# Antibody side-chain swaps against a NERD domain-containing protein

The target is a NERD domain-containing protein from Paenibacillaceae.

Target sequence: MERLADWLKRELKLDTVRFVERQTHGHLLRGNVQGRDIDLLVISSGHVWVKHPAARSWSTTGIYVPERVGF

Starting antibody Fv, with VH and VL each numbered sequentially: VH: EVQLVESGGGLVQPGGSLRLSCAASGFTISDYDMHWVRQATGKGLEWVSGIIINIFTRYPDSVKGRFTISRENAKNSLYLQMNSLRAGDTAVYYCARARYDENGLAEYMDVWGQGTTVTVSS VL: DIQMTQSPSTLSASVGDRVTITCRASQSILDFLAWYQQKPGKAPKLLIYKASILQSGVPSRFSGSGSGTEFTLTISSLQPDDFATYYCKQLGSGFTFGQGTKVEIK

Modelled complex:
Amino acid sequence: MERLADWLKRELKLDTVRFVERQTHGHLLRGNVQGRDIDLLVISSGHVWVKHPAARSWSTTGIYVPERVGF
Amino acid sequence: EVQLVESGGGLVQPGGSLRLSCAASGFTISDYDMHWVRQATGKGLEWVSGIIINIFTRYPDSVKGRFTISRENAKNSLYLQMNSLRAGDTAVYYCARARYDENGLAEYMDVWGQGTTVTVSS
Amino acid sequence: DIQMTQSPSTLSASVGDRVTITCRASQSILDFLAWYQQKPGKAPKLLIYKASILQSGVPSRFSGSGSGTEFTLTISSLQPDDFATYYCKQLGSGFTFGQGTKVEIK
């Protein structure tokens, strides 16, 4: 999980990223950028979704995690 | 009624700049992901920018470094600043609103404007 | 980036025909695919999202299927209003559209 969090931090230019938990559809992480918290979801295909923590719906980033990262 | 209206298109010389505007009505622009998509005459659709969760700006390599997407929430408007324009940027430019999937994992462009035409020519 | 390839590029058909359009992704996009319809001089219109779910107001003669790398849009009985260009779009890297399939009157 640290490799995934580090990769997401660099790719999305986040200040921090931490793993939260595994969910049914993928891995949930929490990031922060300029004082704003965001949720990140990485599903089994590597596709990365984001939302504000209070939001009900996810938005795609259009980013896939490379297989070399391993998650 | 939900509506998007683009403006600011026109004729510009290569190397020039142009700023497109997209005015939204019937919904609050900051609640949605917003995109710009262009179409050259007789060609397909090409995505050229997006602003995601009011935080991430995204661009394809073809326009990265030349185009800048922004929004002004007080005016309920989306903008595309286009610099260093080339003949290949000649197109109709649409703004589009993305909607949420019912389970929150998909984003589809459900509302489009009628487009504004940009012509880059000597 | 994920490449989207549509086939055919142009399709000639008659009213009442069953029409099938194919979209292929260069790598798996699960079911994250949409279909759009566009008529000349008009903005695109969303038809189908998540590969198979009809957008509200879209006639039931339209259907979508597929997952992974292969997707189809089917018009069960072509109507005069359906002569248009159809695009697939994926939600992967670059938000790529297919090149389009023009459906023309035979």

Every structure and outcome here is a computer prediction, not a laboratory measurement.

## 1. What does VH D101E do in CDR-H3?

Predicted binding is improved over the starting design. Glu101, like the shorter aspartate, only grazes target Ser57. The new contacts come from its neighbors: VH Glu102 forms a salt bridge with target Arg56, and VH Asn103 a backbone hydrogen bond with the same residue. The benefit may therefore come from how the loop settles. This design becomes the parent sequence.

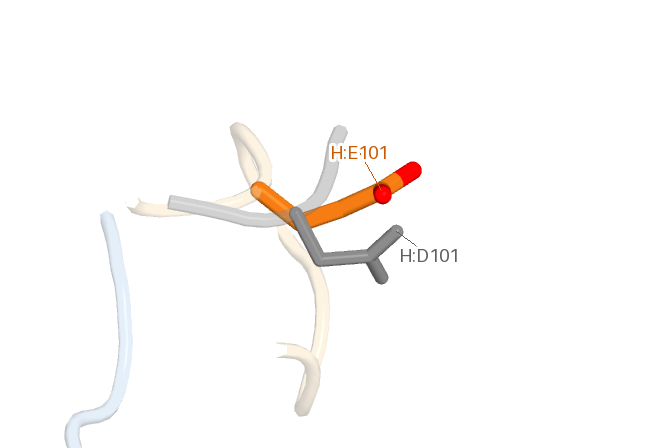
VH D101E, with the old side chain gray and the new one orange; target residues, blue in these close-ups, are too distant to appear here. Throughout, dashed lines are the polar contacts of just the one model drawn; only those that persist from model to model count as bonds in the text.

## 2. How does VH I55P fare in CDR-H2?

It scores far below the parent sequence and is dropped. Ile55 rests against target Arg36 and His52, whereas the proline design cannot be placed reliably, so its contacts are unknown. Proline restricts the backbone and removes an amide hydrogen, which could distort this loop.

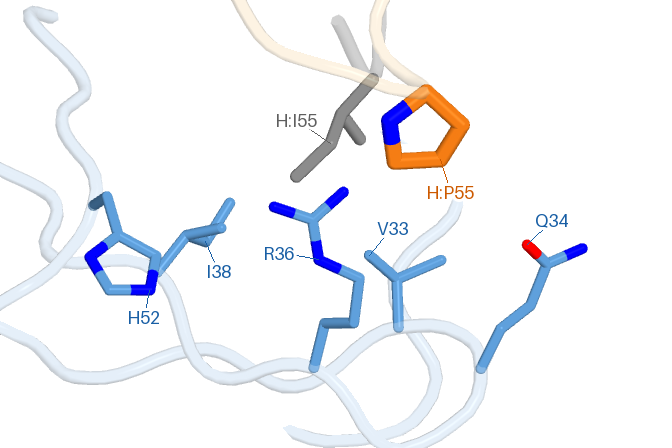
VH I55P with target Val33, Gln34, Arg36, Ile38 and His52.

## 3. What happens with VL F95L in CDR-L3?

The design is predicted to bind worse, so Phe95 stays. The ring lies along target Thr60, Thr61 and Gly62, while leucine reaches only Gly62. Nearby, VH Arg58 trades its hydrogen bond to the target Thr61 backbone for a salt bridge with target Glu11, among other shifts. A broad, flat side chain seems to cover this target loop better.

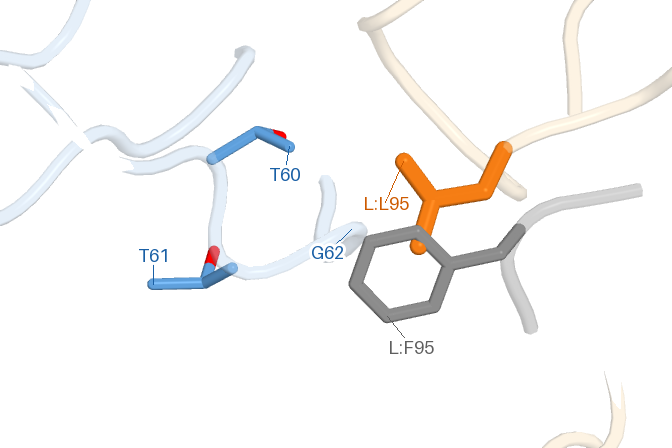
VL F95L with target Thr60, Thr61 and Gly62.

## 4. What is the effect of VL L30F in CDR-L1?

Predicted binding is essentially unchanged, and the swap is not kept. Leucine touches target Ser45, and phenylalanine adds target Ile43, but VL Leu91 loses a backbone hydrogen bond to target His47. Extra hydrophobic bulk here brings no evident net gain.

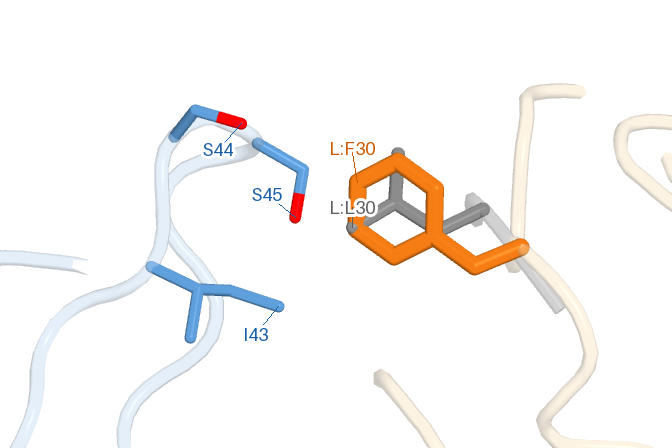
VL L30F with target Ile43, Ser44 and Ser45.

## 5. How does VH N103Y / VL L30D compare?

This pair is more likely to bind, by the model, and becomes the parent sequence. In CDR-H3, Tyr103 keeps the backbone hydrogen bond to target Arg56, adds another hydrogen bond and leans against that residue. VL Asp30 replaces leucine's nonpolar contact with hydrogen bonds to target Ser45 and Tyr64, whose hydroxyls are natural partners for a carboxylate.

VL Leu91 loses contacts with target His47 and Trp49. Either swap, or both, could account for the gain.

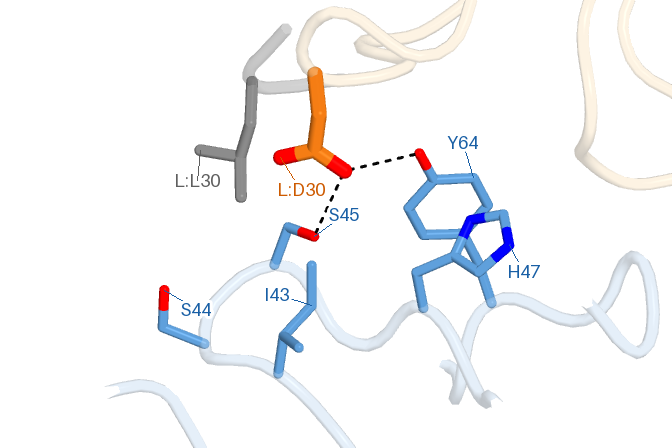
VL L30D with target Ile43, Ser44, Ser45, His47 and Tyr64.

## 6. What comes of VH R58H/E101S?

Predicted binding is sharply reduced, and both swaps are discarded. Arg58, in CDR-H2, hydrogen-bonds to the target Thr61 backbone and lies against target Ile63; the shorter histidine only brushes Thr61. Ser101 gives up glutamate's faint contact with target Ser57, and VL Asp30 loses its bond to target Tyr64. Arginine's lost reach is a plausible cause, but position 101 has already mattered with little direct contact.

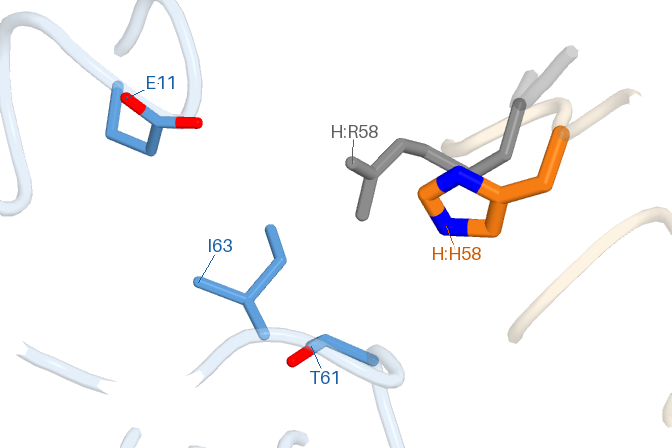
VH R58H with target Glu11, Thr61 and Ile63.

## 7. What does VH E102P change in CDR-H3?

It scores about level with the parent sequence, which stays in place. Glu102 lies against target Arg56 and forms a salt bridge with it, while proline only skims Arg56 and Ser57. VH Glu101 gains a backbone hydrogen bond to target Ser57. That bond may compensate, or the salt bridge may be worth little, as is common for exposed charge pairs.

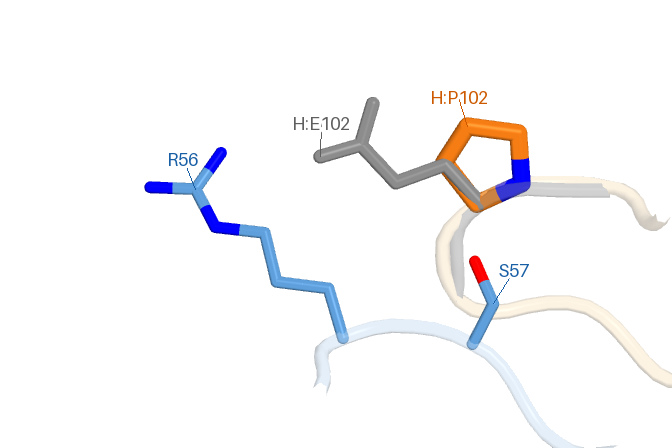
VH E102P with target Arg56 and Ser57.

## 8. Where does VH Y103N/A106V land?

It lands below the parent sequence in predicted binding and is set aside. Returning to Asn103 preserves the backbone bond to target Arg56 but removes tyrosine's other contacts there. Ala106, also in CDR-H3, is marginally in touch with target Trp49, and valine is just as marginal with Trp49 and Trp58. Tyrosine may be useful in this version of the loop, though a cost from valine cannot be excluded.

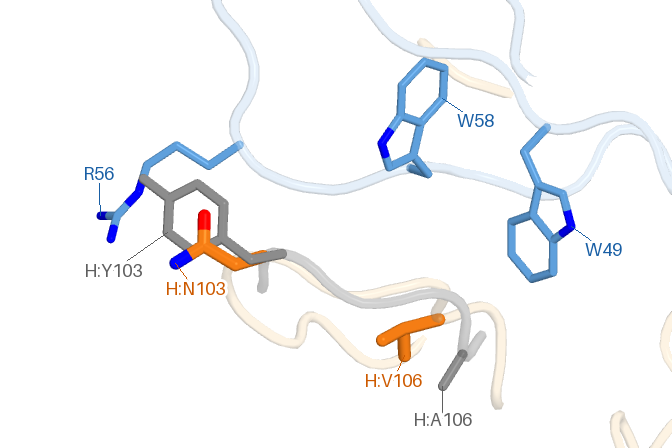
VH Y103N/A106V with target Trp49, Arg56 and Trp58.

## 9. What follows from VL S28G/G92V?

The design is less likely to bind, by the model, and is not adopted. Gly28, in CDR-L1, loses serine's light touch on target Tyr64. In CDR-L3, Gly92 sits loosely by target His47, Gly62 and Tyr64, whereas valine presses against His47. VL Ile2 and Asp30 both lose their contacts with Tyr64, suggesting that added bulk, a more flexible CDR-L1 or both disturb this corner.

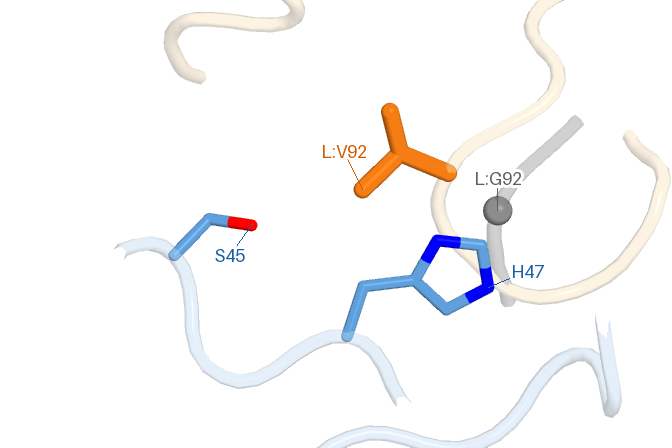
VL G92V with target Ser45 and His47, the old binder overlaid on the new pose.

## 10. How does the model judge VH L105Y / VL L91I?

It predicts much worse binding, so neither swap is kept. Leu105, in CDR-H3, nestles among target Leu41, Trp49 and Trp58. Tyrosine keeps Leu41 and Trp58 but exchanges Trp49 for target His25. In CDR-L3, Ile91 retains leucine's backbone hydrogen bond to target Thr60.

New bonds form to target Trp58 and Gly62, while VL Asp30 loses its bond to target Tyr64. A large, polar-tipped ring may fit the hydrophobic patch poorly, but Ile91 could share the blame.

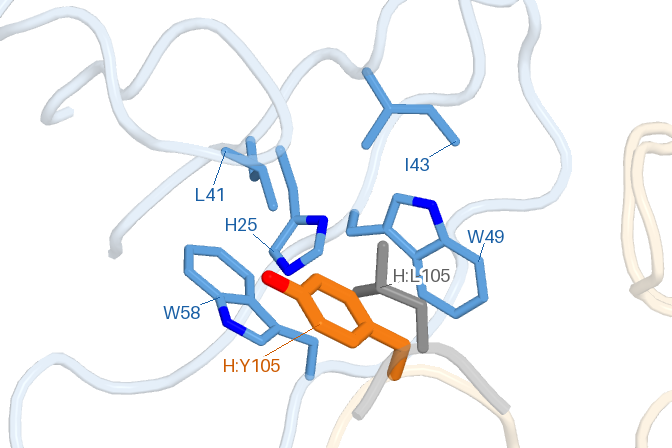
VH L105Y with target His25, Leu41, Ile43, Trp49 and Trp58.

## 11. What about VH L105I by itself?

Predicted binding is greatly reduced, and Leu105 remains. Isoleucine holds none of leucine's contacts with target Leu41, Trp49 and Trp58 consistently, and the bond from VL Asp30 to target Tyr64 disappears again. The two side chains are equal in size, but isoleucine branches closer to the backbone. This patch appears to select for shape as well as hydrophobicity.

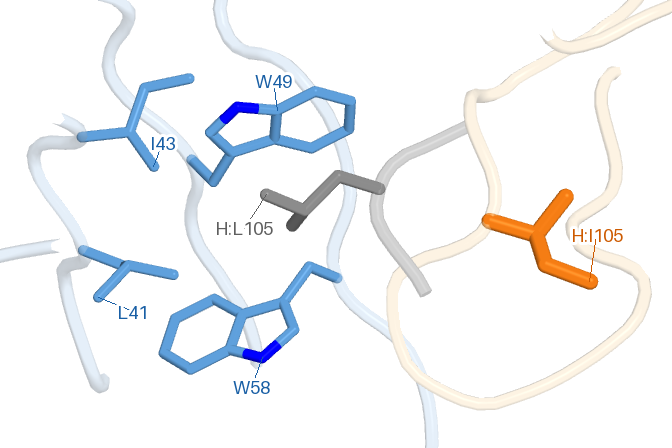
VH L105I with target Leu41, Ile43, Trp49 and Trp58.

## 12. What does VL L91I/G92N do in CDR-L3?

It scores below the parent sequence and goes no further. This time Ile91 loses the backbone bond to target Thr60 and only grazes target Trp49. Asn92 replaces glycine's loose contacts with a backbone bond to Trp49. Meanwhile, VL Asp30 loses its bonds to target Ser45 and Tyr64, and VL Phe32 leaves target His47. The pair seems to shift VL on the target, at a cost the new bond does not repay.

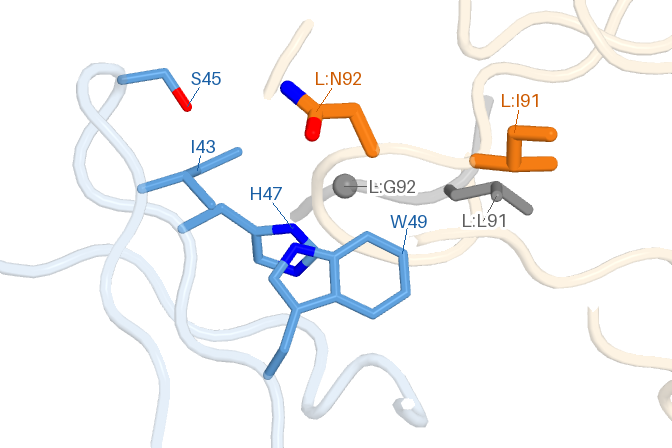
VL L91I/G92N with target Ile43, Ser45, His47 and Trp49, the old binder overlaid on the new pose.

## 13. How does VL L91F perform?

The design is predicted to bind worse, so Leu91 is retained. Phenylalanine keeps the backbone bond to target Thr60 and adds close contact with Trp49 and Thr60. Around it, backbone bonds from CDR-L3 rearrange, VL Ile2 leaves target Tyr64 and VH Tyr100 leaves target Ser57. Accommodating the ring may cost more than its local contacts provide.

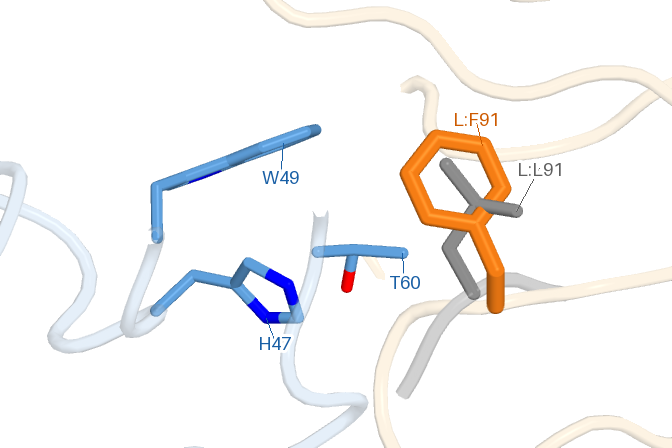
VL L91F with target His47, Trp49 and Thr60.

## 14. What is the outcome of VH Y100K/Y103T in CDR-H3?

It scores above the parent sequence and replaces it. Tyr100 contacts only target Ser57, while the flexible lysine runs along Ser57, Trp58 and Ser59 and hydrogen-bonds to Ser59. Thr103 gives up all of tyrosine's contacts with target Arg56.

VH Glu107 also gains contact with target Ser59, and VL Leu91 with target Trp49. The contacts point toward lysine, although neither swap is tried alone. Holding Arg56 is apparently dispensable in this setting.

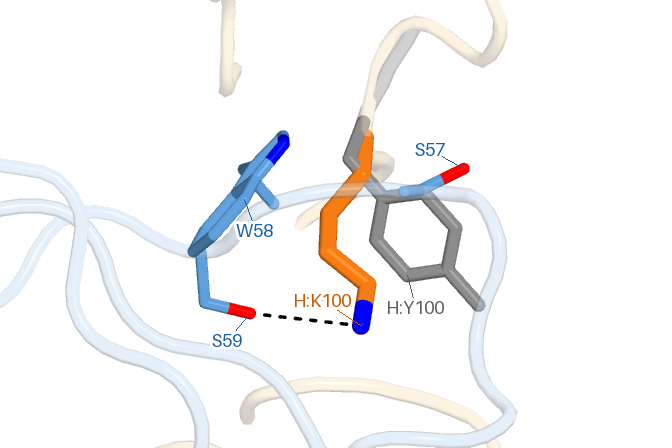
VH Y100K with target Ser57, Trp58 and Ser59.

## 15. What results from VH T103Y/E107D in CDR-H3?

The design is far less likely to bind, by the model, and is rejected. The restored Tyr103, like threonine, has no lasting contact with the target. Glu107 lies along target Ser59 and Thr60 and hydrogen-bonds to the Thr60 backbone, but aspartate hardly reaches either.

VH Lys100 also loses its contact with target Trp58 and its bond to Ser59, and VH Ile52 leaves target Thr61. Shortening the acid by one carbon may unravel this network, though tyrosine's role is not separated.

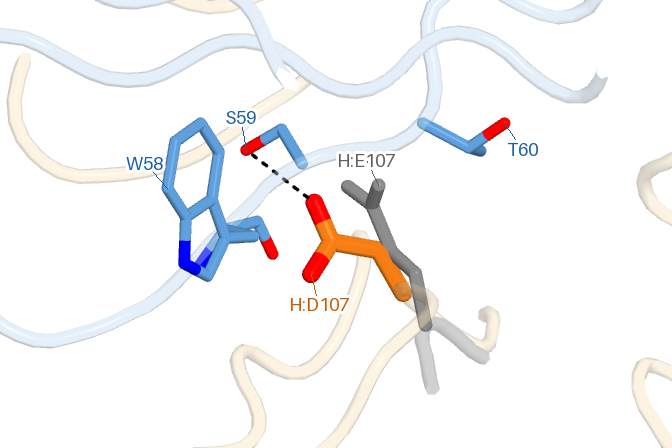
VH E107D with target Trp58, Ser59 and Thr60.

## 16. How does VL I29V/L91S turn out?

Predicted binding is reduced, and the parent sequence stands. Ile29, in CDR-L1, makes a backbone hydrogen bond to target Tyr64, which valine only brushes; VL Ile2 also loses its contact there. Ser91 makes backbone bonds to target His47 and Thr60 but lacks leucine's snug fit against Trp49 and Thr60. Either smaller side chain could be loosening the interface.

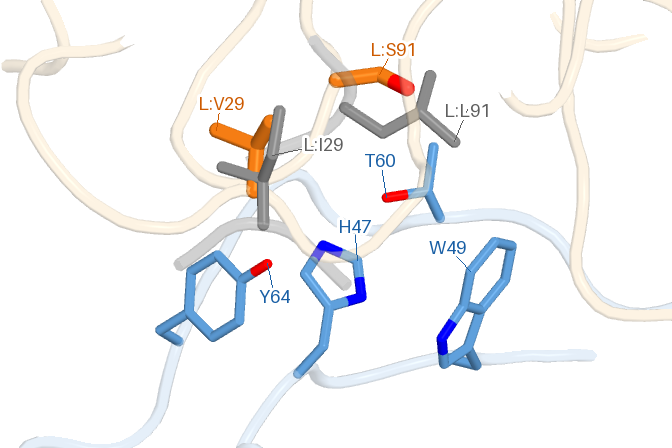
VL I29V/L91S with target His47, Trp49, Thr60 and Tyr64.

## What does this target want from a binder?

Design 14 is the best overall, with a confidently modelled interface and far better predicted binding than the start. It carries VH Y100K/D101E/N103T and VL L30D.

Final sequence: VH: EVQLVESGGGLVQPGGSLRLSCAASGFTISDYDMHWVRQATGKGLEWVSGIIINIFTRYPDSVKGRFTISRENAKNSLYLQMNSLRAGDTAVYYCARARKEETGLAEYMDVWGQGTTVTVSS VL: DIQMTQSPSTLSASVGDRVTITCRASQSIDDFLAWYQQKPGKAPKLLIYKASILQSGVPSRFSGSGSGTEFTLTISSLQPDDFATYYCKQLGSGFTFGQGTKVEIK

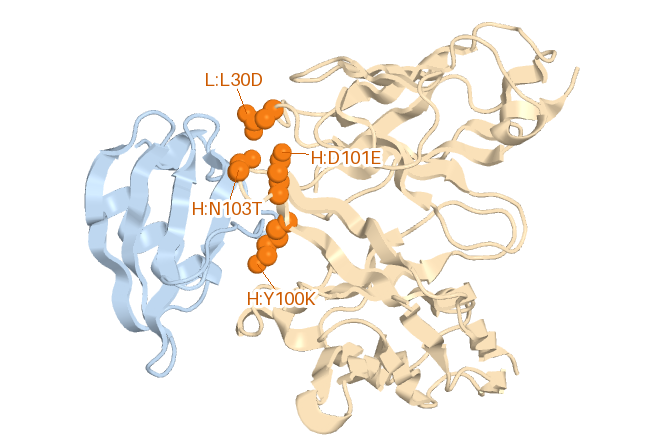
The final complex, with the target pale blue, the binder pale orange and side chains that differ from the start as orange spheres.

The predictions favor closely fitted hydrophobic side chains on the target's nonpolar patches. VH Leu105 suits target Leu41, Trp49 and Trp58, with VL Leu91 and Phe32 also meeting Trp49. In CDR-H2, Ile55 covers target Arg36 and His52. Its neighbors are never varied: Ile53 sits against target Val50 and Lys51, and Phe56 against Leu12, Leu14 and Ile38.

Along the target loop from Ser57 to Tyr64, the favored designs use long polar side chains: VH Lys100 at Ser59, Glu107 at the Thr60 backbone and Arg58 at the Thr61 backbone. VL Phe95 supplies a flat ring over the loop, and VL Asp30 links target Ser45 and Tyr64. Glutamate at VH 101 seems to help indirectly, while contacts with target Arg56 appear optional.

The model disfavors proline at VH 55, isoleucine at VH 105, leucine at VL 95 and phenylalanine at VL 91. Paired swaps also caution, less conclusively, against shortening VH 58 or 107, enlarging VH 105 and replacing VL Gly92. Throughout, a new local contact is a poor guide unless the surrounding contacts survive.